The target was ribosome hibernation promoting factor from the PVC group.

Target sequence: MQINVTGRHVDITDAIRDHIHGKVQHAFADFPKTENVHVVLDLEKHRHFAEIQVQGAQHARIEGKAESDDMYTSIDEAIERAEKQLRRLRDKRRSRHPEGLGEMEAHGE

Starting nanobody, numbered sequentially along the chain: DVQLQESGGGLVQAGGSLRLSCAASGSISDLYTIGWWRQAPGKEREFVARITSGGRTYLADSVKGRFTISIDSAENTLALQMNRLKPEDTAVYYCFAYSGSDYWGQGTQVTVSS

Co-folded model of the target and the binder:
Amino acid sequence: MQINVTGRHVDITDAIRDHIHGKVQHAFADFPKTENVHVVLDLEKHRHFAEIQVQGAQHARIEGKAESDDMYTSIDEAIERAEKQLRRLRDKRRSRHPEGLGEMEAHGE
Amino acid sequence: DVQLQESGGGLVQAGGSLRLSCAASGSISDLYTIGWWRQAPGKEREFVARITSGGRTYLADSVKGRFTISIDSAENTLALQMNRLKPEDTAVYYCFAYSGSDYWGQGTQVTVSS
Repeated sequence: MQINVTGRHVDITDAIRDHIHGKVQHAFADFPKTENVHVVLDLEKHRHFAEIQVQGAQHARIEGKAESDDMYTSIDEAIERAEKQLRRLRDKRRSRHPEGLGEMEAHGE
Repeated sequence: DVQLQESGGGLVQAGGSLRLSCAASGSISDLYTIGWWRQAPGKEREFVARITSGGRTYLADSVKGRFTISIDSAENTLALQMNRLKPEDTAVYYCFAYSGSDYWGQGTQVTVSS
């Protein structure tokens, strides 16, 4: 799993980078087919934006977005929202294919 | 620029308590985030607790129920109350502030013996 972090109007500090790496590895531990995670951060006055883009060989691109007064909270919530989408897609696939085969990974919600 | 100075570290027995303090050179209310991170020997630095500008607090799962983070506005200091300490809490504890840039204290050693 490859993790990339981009800032639009904010420097990506070492503390932010470390937080993202730890949170992403933990959140997607149950999704081993995840190949790329791209985190985009932005800052406008007191508004802290985080977007996470999750890509794997077995599903469509998943996005999680969040905004708050704290960059760490925005990161956490964006990751949680992306993880929730992956979990929903996995559960929908299991409901559609009770045998648990990995036939379908991700498509429109 | 914000300068941060930790105090209160030391050696404590397992099950004991310790209170860390961090003095800031500027008003804490002007920061987006202030909190505590720690680094054990041979491990990556990890989040412990933070307070946001909105007054919300967040704690790492490993310390919830044992640690409390607070700000003393009159003294312009950040505190971390650590109760029921375990050997795995042994680390250098860093005061940390974020306001578009990172600001770190020098770190204070906490050692928990069994």

All structures and binding effects described here were computed, and none was measured.

The first mutant changed the binder's threonine 52 to asparagine and aspartate 102 to proline, which together were predicted to disfavor binding. Thr52 in CDR2 had rested against target Asp70, while Asp102 in CDR3 had hydrogen-bonded to target Thr13 and the backbone of Ala15. The mutant could not be placed reliably on the target, and the pair alone did not show which mutation was responsible.

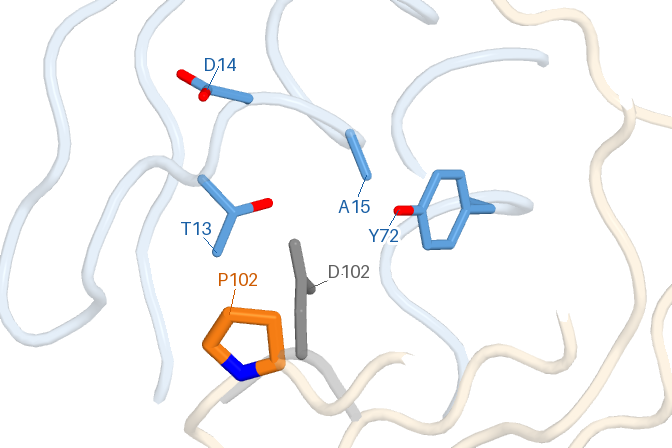
Aspartate 102 to proline near target Thr13, Asp14, Ala15 and Tyr72, with the old side chain gray, the new one orange and target residues blue. Each close-up shows one of several predicted models, with close polar atoms joined by dashes; the discussion ignores those that don't recur across predictions.

With phenylalanine 96 to proline introduced in CDR3, predicted affinity fell. The ring had lain against target Ala15 and Tyr72, and no dependable binding mode emerged without it. Proline removed the aromatic surface and may also have distorted the backbone at the base of the loop.

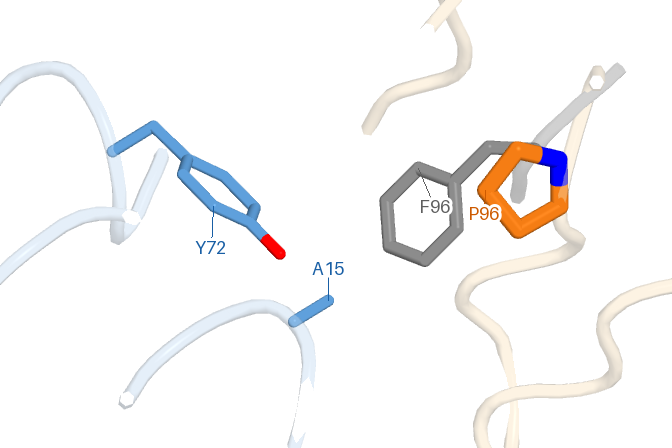
Phenylalanine 96 to proline, overlaid on the incumbent's pose beside target Ala15 and Tyr72.

On its own, aspartate 102 to proline was detrimental to modelled binding, and the binder's position was again uncertain. Proline has no side-chain group to replace the hydrogen bonds to target Thr13 and Ala15, so this mutation may have been enough to explain the first mutant's result.

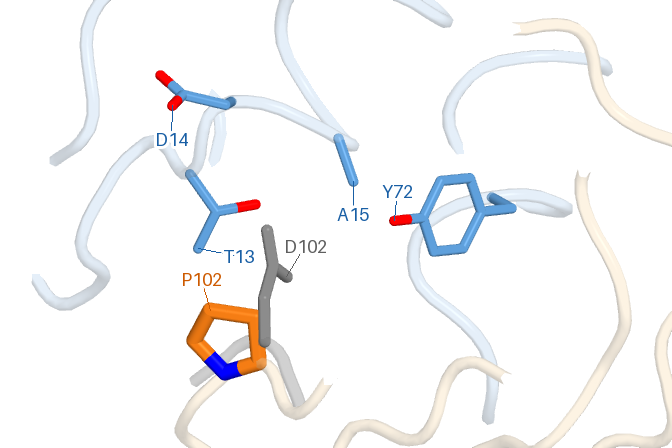
Aspartate 102 to proline, overlaid on the incumbent's pose beside target Thr13, Asp14 and Ala15.

With arginine 50 to alanine in CDR2, the binder was expected to grip the target worse. Arg50 had formed salt bridges with target Asp70 and Asp76, leaned on Tyr72 and hydrogen-bonded to Thr73. Alanine gave no convincing complex, probably because it offered this acidic patch neither charge nor reach.

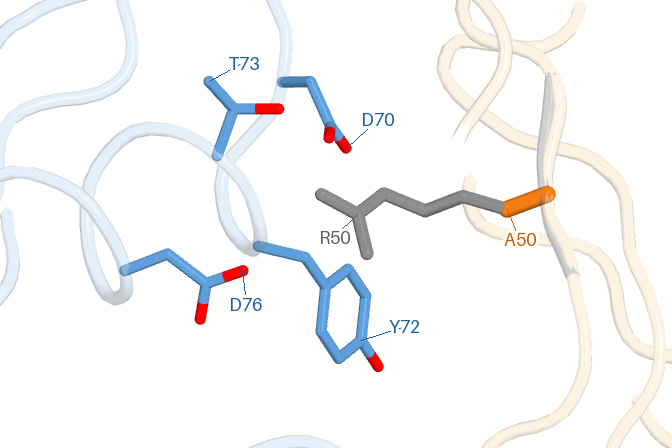
Arginine 50 to alanine, overlaid on the incumbent's pose beside target Asp70, Tyr72, Thr73 and Asp76.

When the binder acquired tyrosine 32 to tryptophan in CDR1, the modelled complex became more stable. Tyrosine had hydrogen-bonded to the backbone of target Lys45 and contacted His46 and His48. Tryptophan kept only His48 of these and reached target Leu43, suggesting that hydrophobic contact from the larger ring outweighed the lost bond. This mutant replaced the starting design as the incumbent.

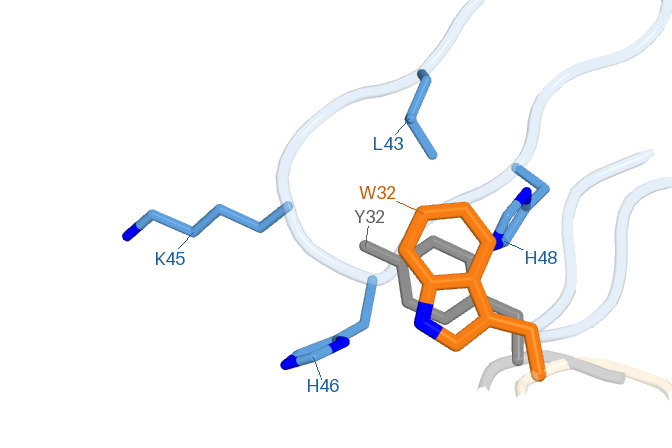
Tyrosine 32 to tryptophan, with target Leu43, Lys45, His46 and His48.

Swapping glycine 100 to histidine in CDR3 left predicted binding about equally good. Glycine had only grazed target Thr13, and histidine merely brushed Asp11 and Thr13, so the added ring apparently found little to do. It was not kept.

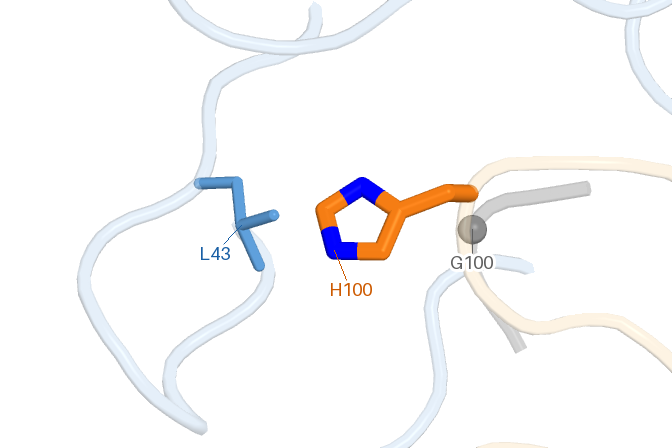
Glycine 100 to histidine, with target Leu43.

Applied to the incumbent, arginine 50 to valine strongly disfavored computed binding. In this design Arg50 had paired with target Asp70 and still engaged Tyr72 and Thr73. Valine yielded no trustworthy placement, consistent with a short nonpolar group being unable to replace the salt bridge and hydrogen bond.

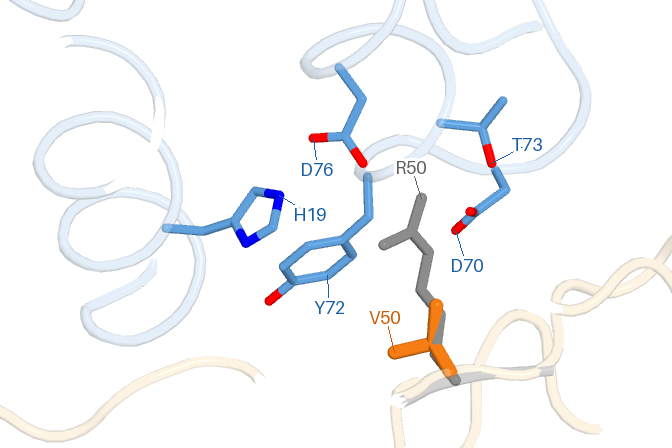
Arginine 50 to valine, overlaid on the incumbent's pose beside target Asp70, Tyr72, Thr73 and Asp76.

With aspartate 102 to leucine introduced, predicted affinity fell sharply. Aspartate had both touched and hydrogen-bonded to target Thr13 and Ala15, where a helix begins, and leucine left the binding mode unresolved. Helix starts expose backbone amides that suit a carboxylate, which could explain why a hydrocarbon served poorly.

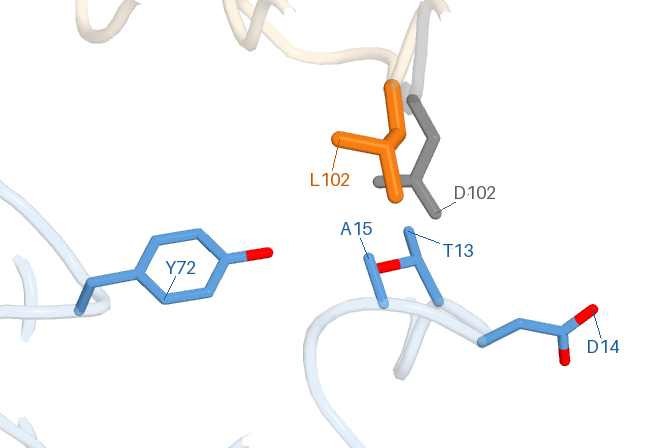
Aspartate 102 to leucine, overlaid on the incumbent's pose beside target Thr13, Asp14 and Ala15.

For modelled binding, arginine 50 to isoleucine was highly detrimental. No reliable arrangement replaced the contacts with target Asp70, Tyr72 and Thr73. A little more hydrophobic bulk than valine evidently did not make up for arginine's polar tip.

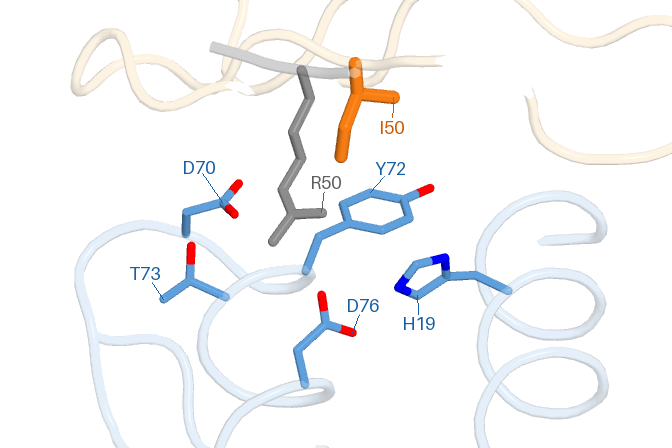
Arginine 50 to isoleucine, with target His19, Asp70, Tyr72, Thr73 and Asp76.

With serine 53 to asparagine and phenylalanine 96 to valine, the binder's predicted grip weakened. Ser53 in CDR2 had only skimmed target Asp69, whereas Phe96 had covered target Ala15 and Tyr72. Losing the ring seemed the likelier cause, but neither mutation was tested alone and the mutant's geometry was uncertain.

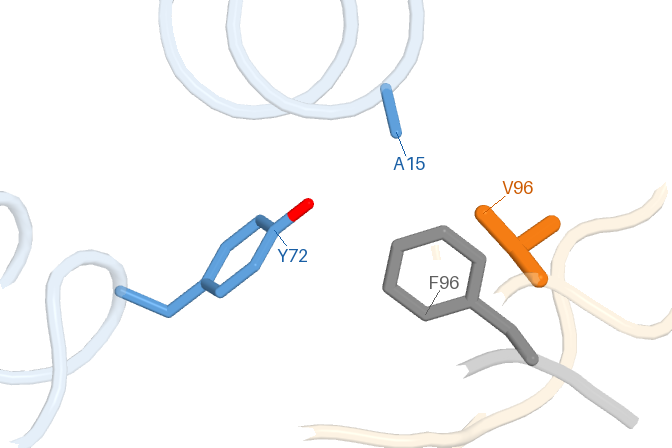
Phenylalanine 96 to valine, with target Ala15 and Tyr72.

Once the binder acquired arginine 50 to leucine and aspartate 102 to asparagine, the complex was expected to be far less stable. The charges facing target Asp70 and the Thr13 to Ala15 stretch were both gone, and no credible pose remained. Because every earlier replacement of Arg50 had been harmful by itself, this did not establish whether asparagine was tolerable at binder position 102.

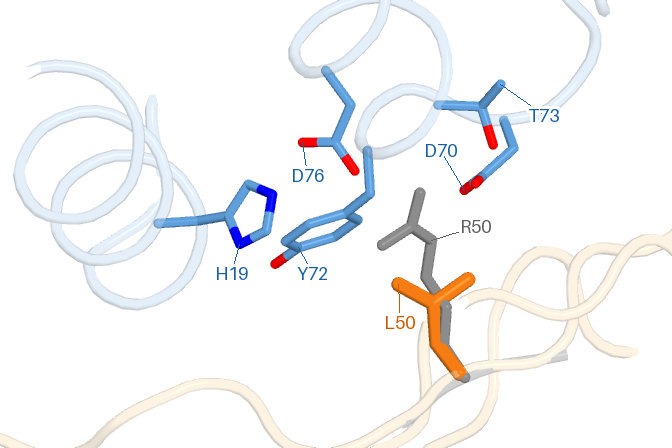
Arginine 50 to leucine, overlaid on the incumbent's pose beside target Asp70, Tyr72, Thr73 and Asp76.

Swapping threonine 52 to serine made the nanobody a stronger predicted binder. Serine stayed against target Asp70, and the binder's neighboring Ser53 gained a hydrogen bond to the backbone of target Asp69. Removing the methyl group may have let CDR2 settle more comfortably on this target loop. The mutant became the incumbent, carrying Trp32 and Ser52.

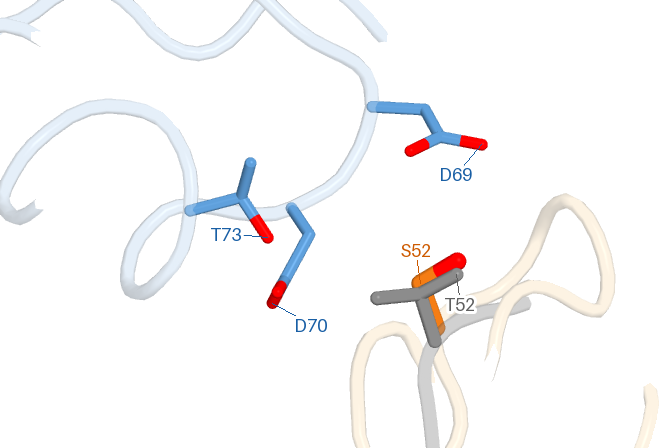
Threonine 52 to serine, with target Asp69, Asp70 and Thr73.

Applied together, tyrosine 58 to valine and phenylalanine 96 to tyrosine strongly favored computed binding. Tyr96 preserved the ring contacts with target Ala15 and Tyr72 and added a hydrogen bond to Tyr72. In CDR2, Val58 gave up tyrosine's hydrogen bond and packing with target Thr73, scarcely reaching it. Elsewhere, binder Arg56 gained a salt bridge to target Glu77, binder Asp102 gained a hydrogen bond to the backbone of target Asp14, and binder Ser53 lost its bond to target Asp69. The new hydroxyl may have anchored CDR3 while the smaller valine made room for Arg56, but their contributions could not be separated. Both were carried into the new incumbent.

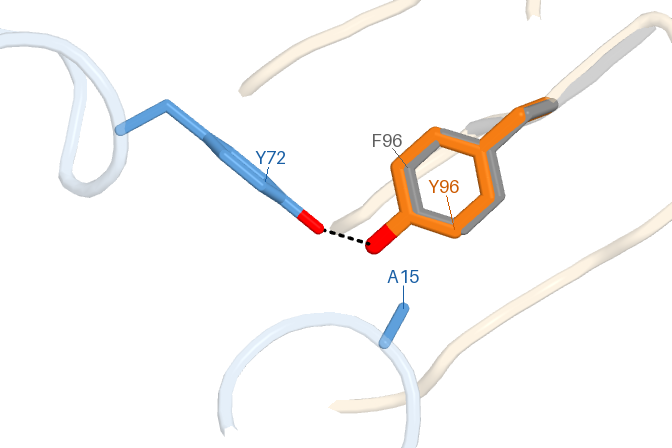
Phenylalanine 96 to tyrosine, with target Ala15 and Tyr72.

With aspartate 102 to proline introduced into this incumbent, predicted affinity dropped steeply. Aspartate had by then been bonding to target Thr13 and the backbones of both Asp14 and Ala15, and the proline mutant had no well-defined placement. The gains elsewhere had apparently not made this anchor dispensable.

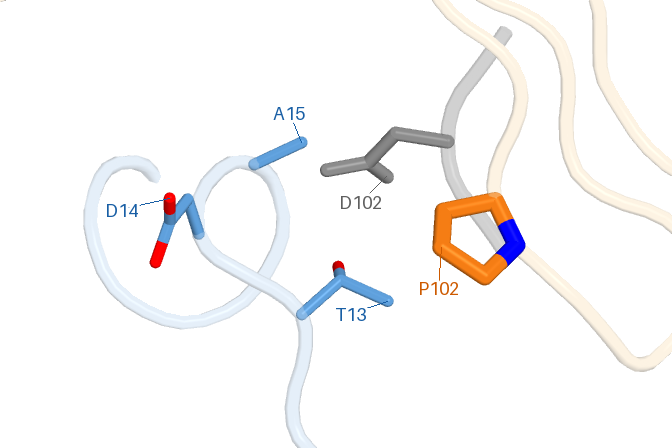
Aspartate 102 to proline, with target Thr13, Asp14 and Ala15.

Tyrosine 98 to serine in CDR3 was severely detrimental to modelled binding. The ring had nestled among target Thr13, Ile16 and Tyr72, whereas serine made no consistent contact. The salt bridge from binder Arg56 to target Glu77 also disappeared, hinting that the ring had helped seat the wider interface.

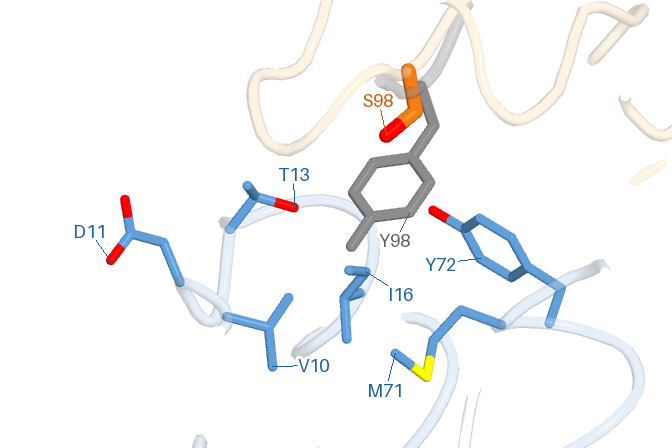
Tyrosine 98 to serine, with target Thr13, Ile16, Met71 and Tyr72.

With serine 53 to alanine, the binder was predicted to grip the target about the same. Both side chains made only glancing contact with target Asp69, so the hydroxyl seemed to contribute little in this design. The incumbent kept its serine.

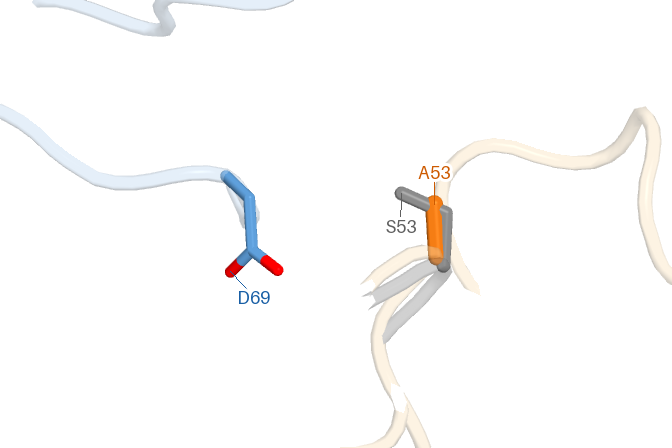
Serine 53 to alanine, with target Asp69.

When the binder acquired tyrosine 98 to phenylalanine, the computed complex was about as stable as before. Phenylalanine held on to target Thr13 and Ile16, though it no longer lay against Tyr72. Set beside the serine result at this position, that suggested the ring mattered much more than the hydroxyl. The incumbent retained Tyr98.

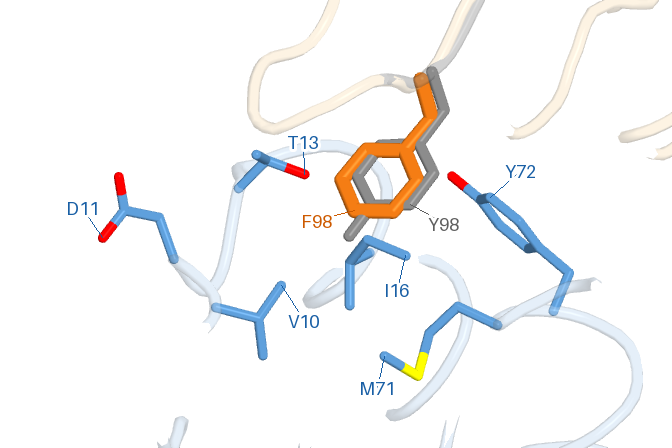
Tyrosine 98 to phenylalanine, with target Thr13, Ile16, Met71 and Tyr72.

The best design combined tyrosine 32 to tryptophan, threonine 52 to serine, tyrosine 58 to valine and phenylalanine 96 to tyrosine. It was predicted to bind far better than the starting nanobody, with a confidently modelled interface.

Final sequence: DVQLQESGGGLVQAGGSLRLSCAASGSISDLWTIGWWRQAPGKEREFVARISSGGRTVLADSVKGRFTISIDSAENTLALQMNRLKPEDTAVYYCYAYSGSDYWGQGTQVTVSS

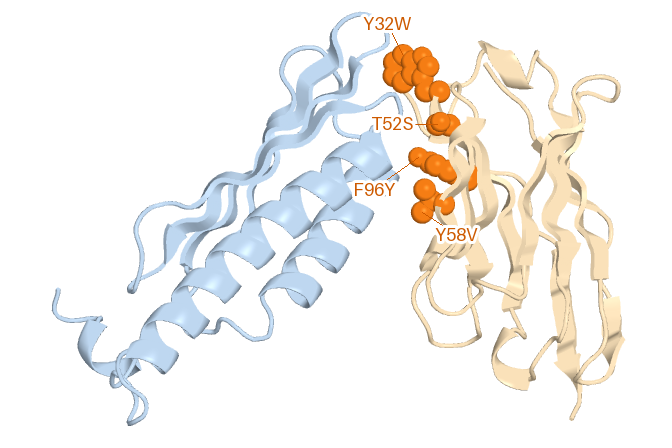
The final complex, with the target pale blue, the binder pale orange and the mutated side chains as orange spheres.

The predictions favored a binder with two charged anchors and aromatic rings between them. Arg50 met the target's acidic Asp70 and Asp76, while Asp102 hydrogen-bonded to the helix start at target Thr13 to Ala15. Binder positions 96 and 98 did best with rings against target Ala15, Ile16 and Tyr72, the last also contacted by framework Trp37. Either tyrosine or phenylalanine served at 98, whereas tyrosine at 96 was tested only alongside valine at 58, a pairing that brought binder Arg56 to target Glu77.

Around that core, the models preferred tryptophan at binder position 32, against target Leu43 and His48. They also preferred a small serine at 52, beside target Asp69 and Asp70, where binder Thr33 and the Gly54 backbone supplied hydrogen bonds. Alanine at 53 and histidine at 100 made little difference. The changes to avoid, on these predictions, were nonpolar replacements for Arg50, proline or leucine at 102, and loss of the ring at 96 or 98.